The target is a glutaredoxin from Marinovum: MSAPRPPMLIYSRSCRPCLRLARLARALSLGQLELRAAEDLPELPAEWRGQPVLCLPDGRSRIGAEAVIRALPGAVCGALVTRSRGKARHPQT

The starting binder is a nanobody, numbered sequentially rather than by an antibody scheme: DVQLVESGGGVVQPGGSLRLSCVASGYIKGVTLMGWYRQAPGKEREKVAHILNDGTTRYADSAKGRFTISRDESKNTVYLQMNSLRPEDTAAYYCRAYDVFENAVYWGQGTLVTVSS

A model of the two together, with the target as the first chain:
Amino acid sequence: MSAPRPPMLIYSRSCRPCLRLARLARALSLGQLELRAAEDLPELPAEWRGQPVLCLPDGRSRIGAEAVIRALPGAVCGALVTRSRGKARHPQT
Amino acid sequence: DVQLVESGGGVVQPGGSLRLSCVASGYIKGVTLMGWYRQAPGKEREKVAHILNDGTTRYADSAKGRFTISRDESKNTVYLQMNSLRPEDTAAYYCRAYDVFENAVYWGQGTLVTVSS
Repeated sequence: MSAPRPPMLIYSRSCRPCLRLARLARALSLGQLELRAAEDLPELPAEWRGQPVLCLPDGRSRIGAEAVIRALPGAVCGALVTRSRGKARHPQT
Repeated sequence: DVQLVESGGGVVQPGGSLRLSCVASGYIKGVTLMGWYRQAPGKEREKVAHILNDGTTRYADSAKGRFTISRDESKNTVYLQMNSLRPEDTAAYYCRAYDVFENAVYWGQGTLVTVSS
């Protein structure tokens, strides 16, 4: 049984604005947003290629630029909350 | 890891119907796509249909209009309703799942469908 996963943003390596947005979003999440290039995922469904996809830890996916942009702030906030709860359980002093 | 168990295969006459089931277990939250493939004797395994976690479906041309893929999220089960079966549908049918987080594919053991007079 696998541990809970961070949210993951799938982007195309050939879309430079997409890559820049992906890197910004990961930075804003303090590294909690995982980035994957679609080109590295040969089994990715064809319906997901040619557009960004945001995969949420609860199993939901947001497909396409508009859906991803709308969902991304919540995914970033959720990842930060999960990180904070992990730190509170094991405080760093 | 994900385990897949198929059921519902059998022998049916042409024009008949069968419903295949695939129950998924284990850590399934990363599973983004589930589907059905089939392999007839002497042929390569081919996609029949798939369903994404958002409910989007896609069918091979040979399945369109006759087969319906659906999902019962409460039971972690994917179904393939096969209607108007023909002898060329005779094959071993395999459930497949793709976990995007692990970038991993899982297969069931298969269930045999035989369509004959």

Every binding outcome is a prediction drawn from a modeled interface, and neither structures nor outcomes are measured.

The first variant combines the binder mutations Y27F, T32W, Y98L and F101R, and its predicted effect on binding is strongly unfavorable. In CDR3, R101 forms a salt bridge with target E34 but leaves target C55 and brings a positive charge close to target R5. L98 gives up packing against target E43 and L44 while reaching P42. In CDR1, F27 loses target S2, and W32 spreads from target W48 onto C55 and G59 through S61. Charge repulsion and lost aromatic packing may outweigh the gains. The starting design remains the current lead.

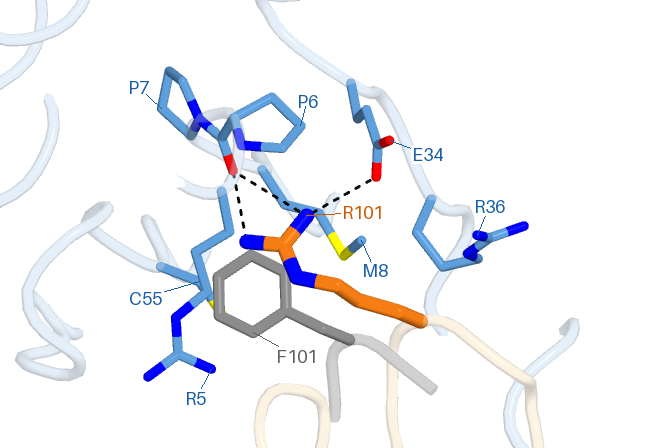
F101R is shown with target R5, E34 and C55, with the old side chain gray, the new one orange and target residues blue. Each close-up shows one of several predicted models, with close polar atoms joined by dashes; the text follows the consensus of the predictions, so the two can differ.

L52F alone sharply reduces predicted binding relative to the current lead. In CDR2, L52 rests against target P45 and E47. Phenylalanine keeps both and reaches target W48, but binder H50 loses its hydrogen bond to target E47, suggesting that the larger ring disturbs a useful polar contact.

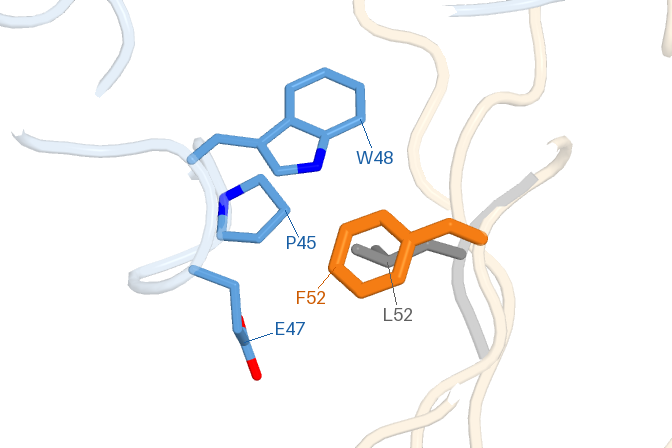
L52F is shown with target P45, E47 and W48.

Given K29S, T32Q, L52F and Y98R, the variant is expected to fall far short of the current lead in binding. It has no reliably modeled position on the target, so its contacts are unknown. It repeats the unfavorable L52F and puts a charged side chain where Y98 covers target E43, L44 and P45.

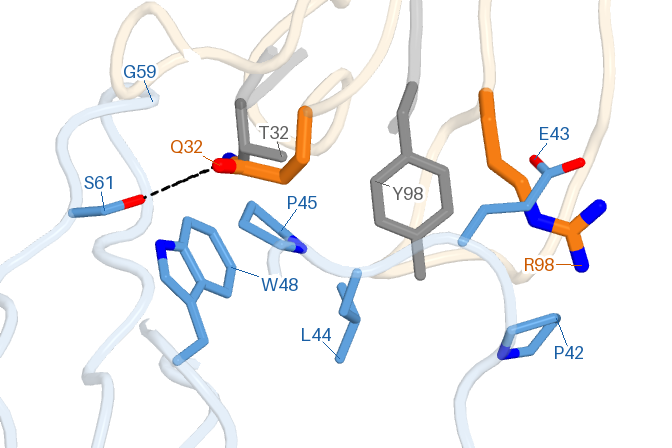
Y98R and T32Q are shown with target E43, L44, P45 and W48.

For D54F, V100Y, F101L and V105L together, the predicted effect on binding is neutral. The binder shifts, placing F54 against target D58 through R60 and moving position 100 from target M8 and C55 to L41, P45 and W48. L101 keeps target M8 and gains a backbone hydrogen bond to target R36. However, binder H50 and L52 lose target E47, T32 loses target W48, and L105 leaves target E43. Gains and losses appear to cancel, and the mutations are not kept.

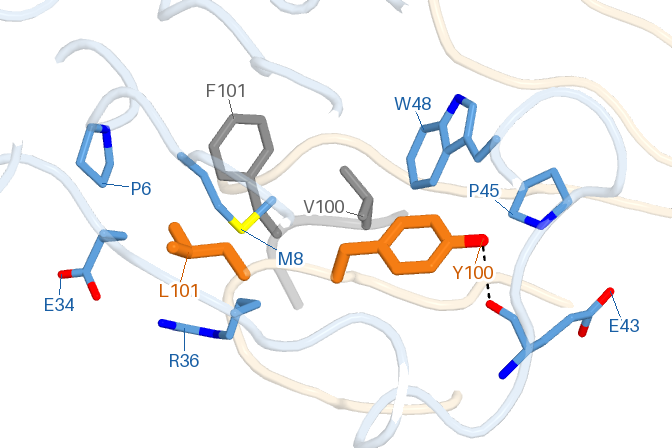
V100Y and F101L are shown with target M8, R36, P45 and W48.

Combining Y27Q, Y98Q, F101W and N103Y greatly lowers predicted binding, and no dependable complex emerges. Glutamine removes the rings that meet target S2 and the target's E43 to P45 loop, while bulkier residues replace those facing target M8 and L41. Either lost packing or crowding could contribute.

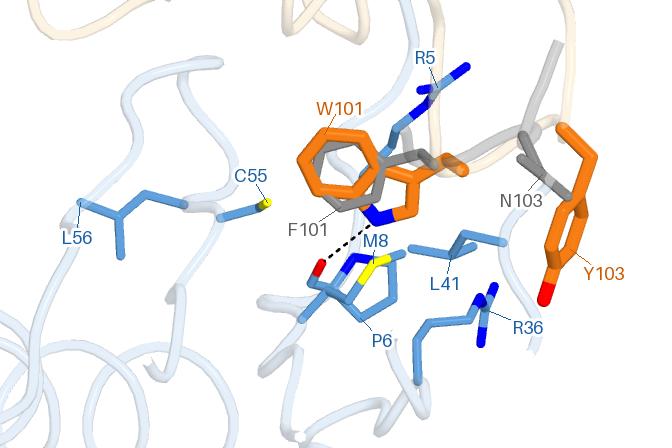
F101W and N103Y are shown with target R5, M8, L41 and C55.

With L52V, Y98L, V100S and E102F, the variant is expected to bind far less well than the current lead. Its placement is uncertain. The mutations shrink side chains that lie against target P45, M8 and C55, and remove the charge that pairs binder E102 with target R5.

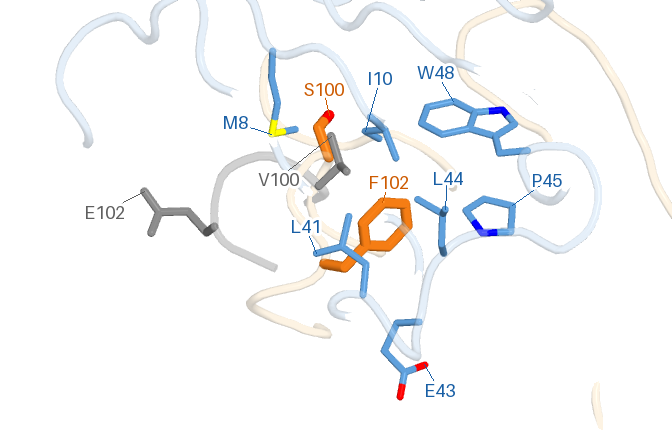
V100S and E102F are laid onto the earlier design's pose, with target M8, I10, L41 and P45.

T32V is evaluated alone, and the prediction for binding is favorable. In CDR1, threonine contacts target W48, whereas valine contacts both W48 and P45. Exchanging a hydroxyl for a methyl group keeps the small, branched shape and probably suits these nonpolar rings better. The gain comes even though binder Y98 loses target L44 and V100 loses target M8. This variant becomes the current lead.

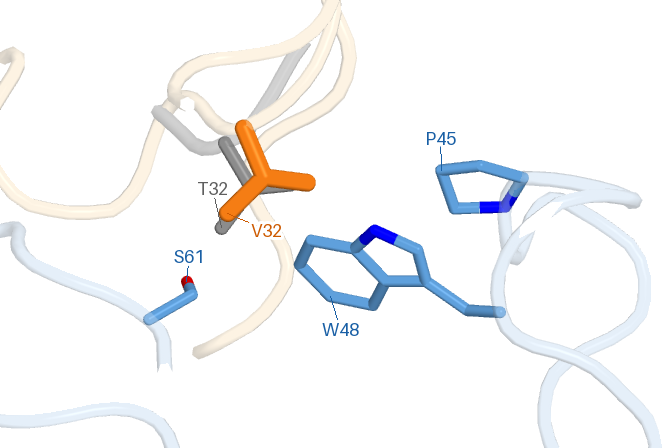
T32V is shown with target P45, W48 and S61.

Relative to this new lead, R96N, Y98Q, E102D and N103S markedly reduce predicted binding. The modeling settles on no clear arrangement. In the lead, R96 forms a salt bridge with target E43, Y98 covers target E43 and P45, E102 pairs with target R5, and N103 touches target L41. Shortening all these CDR3 side chains plausibly withdraws support across the site.

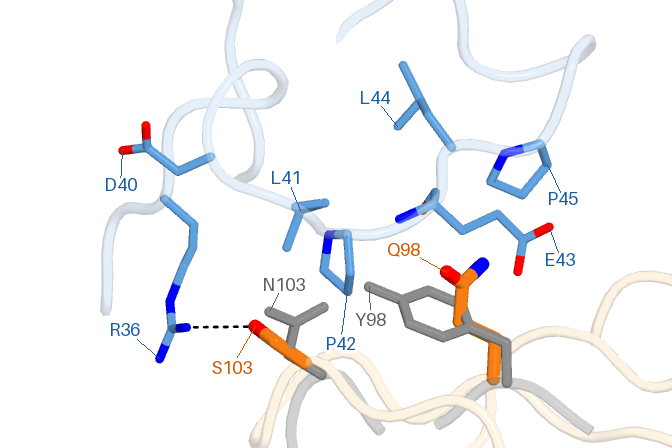
Y98Q and N103S are shown with target L41, E43 and P45.

Given Y27E, V32Y, Y98F and N103V, binding is expected to fall well below that of the current lead. No trustworthy contacts are available for the variant. Tyrosine may be too large for the place V32 occupies beside target P45 and W48, but its effect cannot be separated from the others.

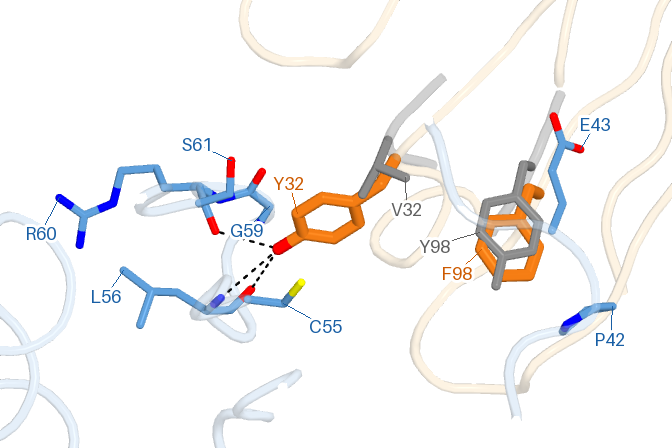
V32Y and Y98F are shown with target P42, E43, C55 and S61.

For L33Y, D54A, T56N and Y98G, the computed effect on binding is highly unfavorable, and the binding geometry is unresolved. Binder D54 and T56 only graze the target in the lead, whereas L33 and Y98 both rest on target P45. Enlarging one of that pair and removing the other's side chain is the likelier source of the loss.

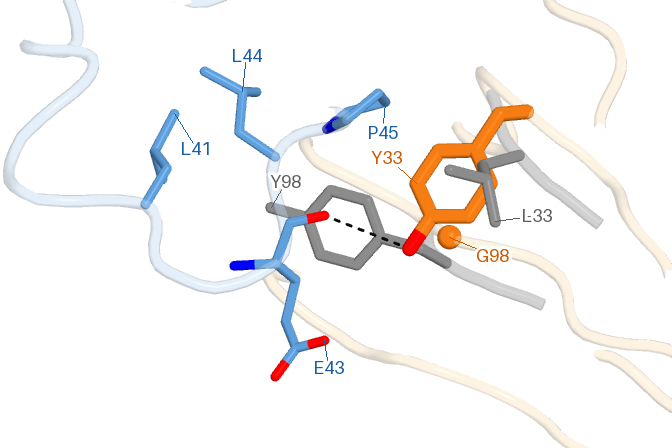
Y98G and L33Y are shown with target L41, E43, L44 and P45.

L33E alone does essentially nothing to predicted binding. Glutamate lies against target P45 as leucine does, presumably through its methylene groups, although binder V32 loses its contact with that proline. Position 33 thus appears to tolerate a charge, and the current lead is unchanged.

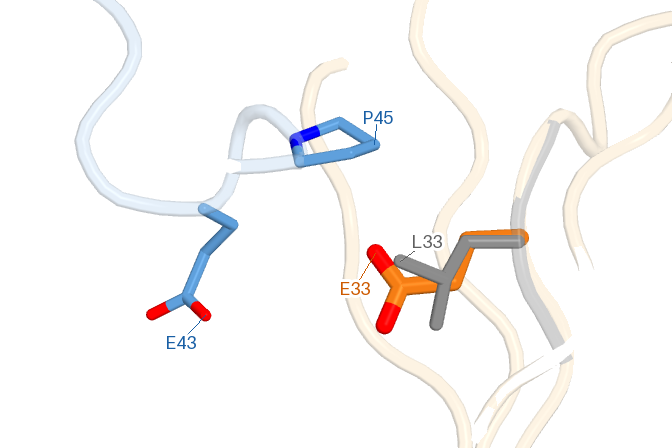
L33E is shown with target E43 and P45.

With Y27H, R58S, F101L and N103T, the variant is expected to trail the current lead in binding by a wide margin. It cannot be placed on the target with confidence. Serine cannot reproduce the salt bridge from binder R58 to target E47, which is one plausible cause. F101L removes a ring beside target R5, M8 and C55, but it also appears in an earlier neutral variant.

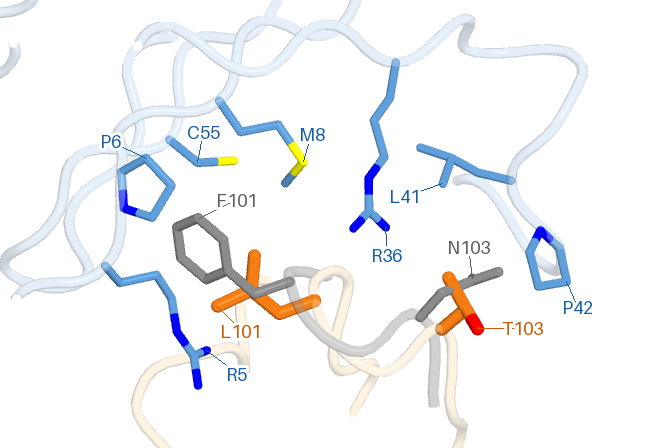
F101L and N103T are shown with target R5, M8, L41 and C55.

R96T is evaluated by itself, and the predicted effect on binding is strongly unfavorable. R96, at the base of CDR3, forms a salt bridge with target E43, and threonine has neither the reach nor the charge to replace it. This mutation alone leaves the complex without a well-defined structure, suggesting that the charge pair anchors the binder.

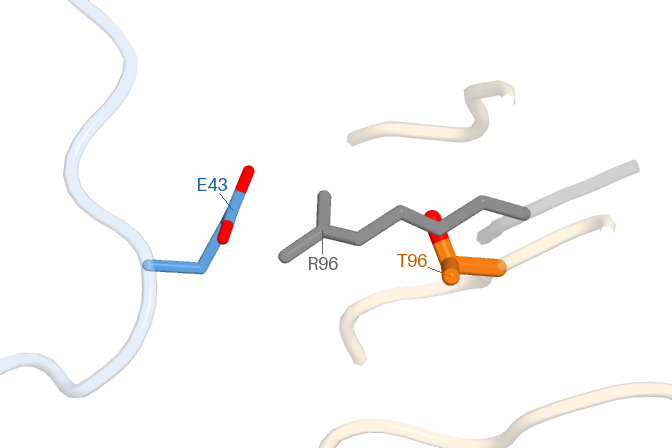
R96T is shown with target E43.

Together, K29P, Y98A, N103Q and V105I cut predicted binding severely and yield no credible bound structure. Proline replaces a lysine that touches target D58 and may constrain CDR1. Alanine strips the ring from beside target E43 and P45, and the other mutations alter side chains facing target L41 and E43. Their separate effects are unknown.

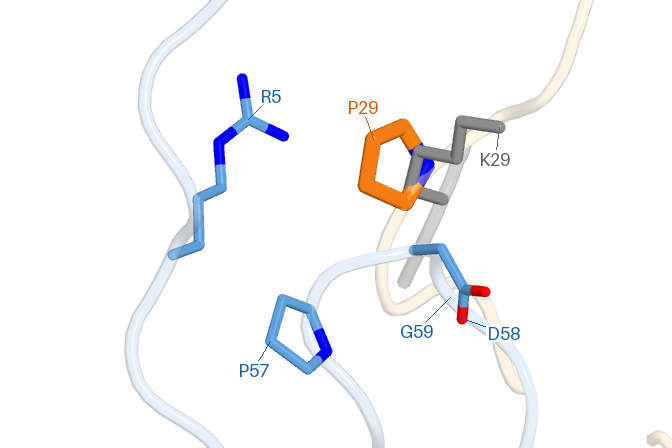
K29P is shown with target R5, P57, D58 and G59.

Given K29S, L33E, D54T and F101Y, the variant is expected to surpass the current lead in binding. Y101 retains the ring's packing against target R5, M8 and C55 and adds P6. It also hydrogen bonds to the backbone of target P6 and C55, and its own backbone bonds to target R36 instead of R5. A tyrosine hydroxyl plausibly suits a nonpolar patch edged by accessible backbone groups.

Elsewhere, T54 settles against target S61 and I63, where aspartate only brushes I63. S29 gives up target D58 and V100 loses target C55, while binder Y27 gains packing against target S2 and R5 and a hydrogen bond to the backbone of target A3. E33 stays on target P45. Because L33E is neutral alone, the benefit probably involves the other mutations, though none is isolated. All four are carried into the current lead.

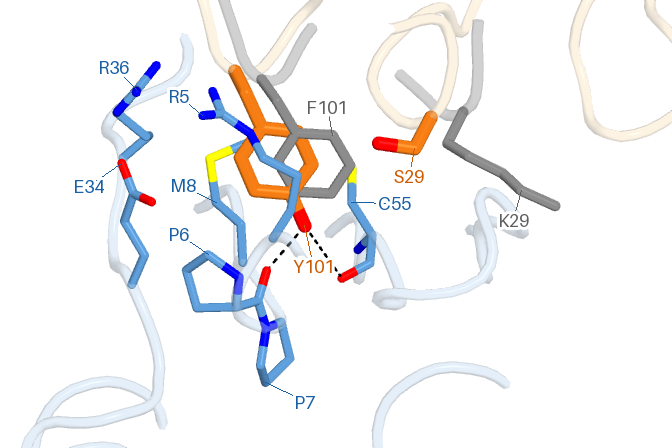
F101Y and K29S are shown with target R5, P6, M8, R36 and C55.

Against that lead, V32Y, N53S, Y101F and V105A reduce predicted binding steeply, leaving the binder's orientation in doubt. Y101F removes the hydroxyl, and N53S shortens a side chain that hydrogen bonds to target S61 and the G59 backbone. V32Y adds bulk near target W48, while V105A trims a side chain touching target E43. Any of these could contribute.

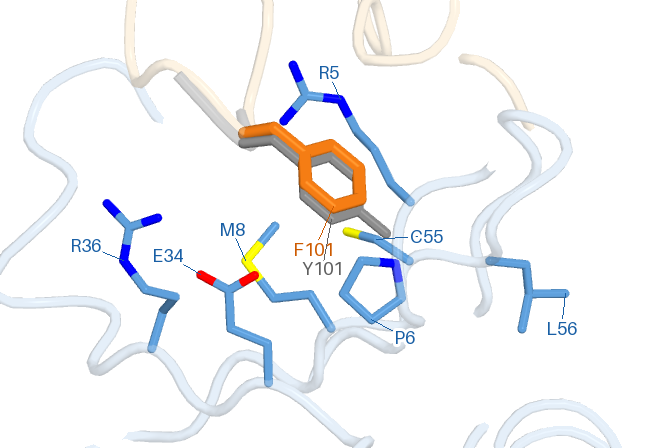
Y101F is shown with target R5, P6, M8, R36 and C55.

The best design carries K29S, T32V, L33E, D54T and F101Y. Its interface is modeled with confidence, and it is predicted to bind far better than the starting design.

Its sequence is: DVQLVESGGGVVQPGGSLRLSCVASGYISGVVEMGWYRQAPGKEREKVAHILNTGTTRYADSAKGRFTISRDESKNTVYLQMNSLRPEDTAAYYCRAYDVYENAVYWGQGTLVTVSS

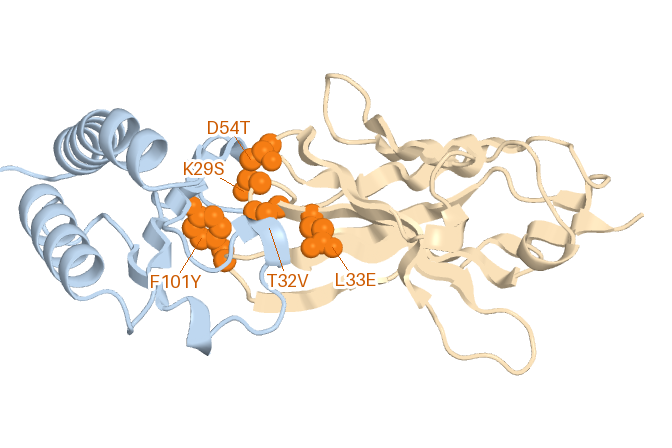
The final complex is shown with the target pale blue, the binder pale orange and side chains that differ from the start as orange spheres.

The predictions favor a binder that meets the target's E43 to W48 segment with complementary charges and compact nonpolar packing. Binder R96 pairs with target E43, the requirement most directly supported by a single mutation, while R58 and H50 engage target E47. Around target P45 and W48, valine is preferred to threonine at binder position 32 and leucine to phenylalanine at 52, whereas 33 accepts leucine or glutamate. Binder Y98 is best retained, since every variant replacing it fares far worse, although always alongside other mutations.

Across the rest of the site, the favored binder sets Y101 against target R5, P6, M8 and C55, pairs E102 with target R5, and lays Y27 along the target's N terminus. Its small polar N53 and T54 meet the target strand around S61. These preferences rest on contacts and combined mutations, so they are less certain. The predictions argue against removing the salt bridges or placing aromatic bulk at position 52, and probably at 32, even when the larger side chain touches more of the target.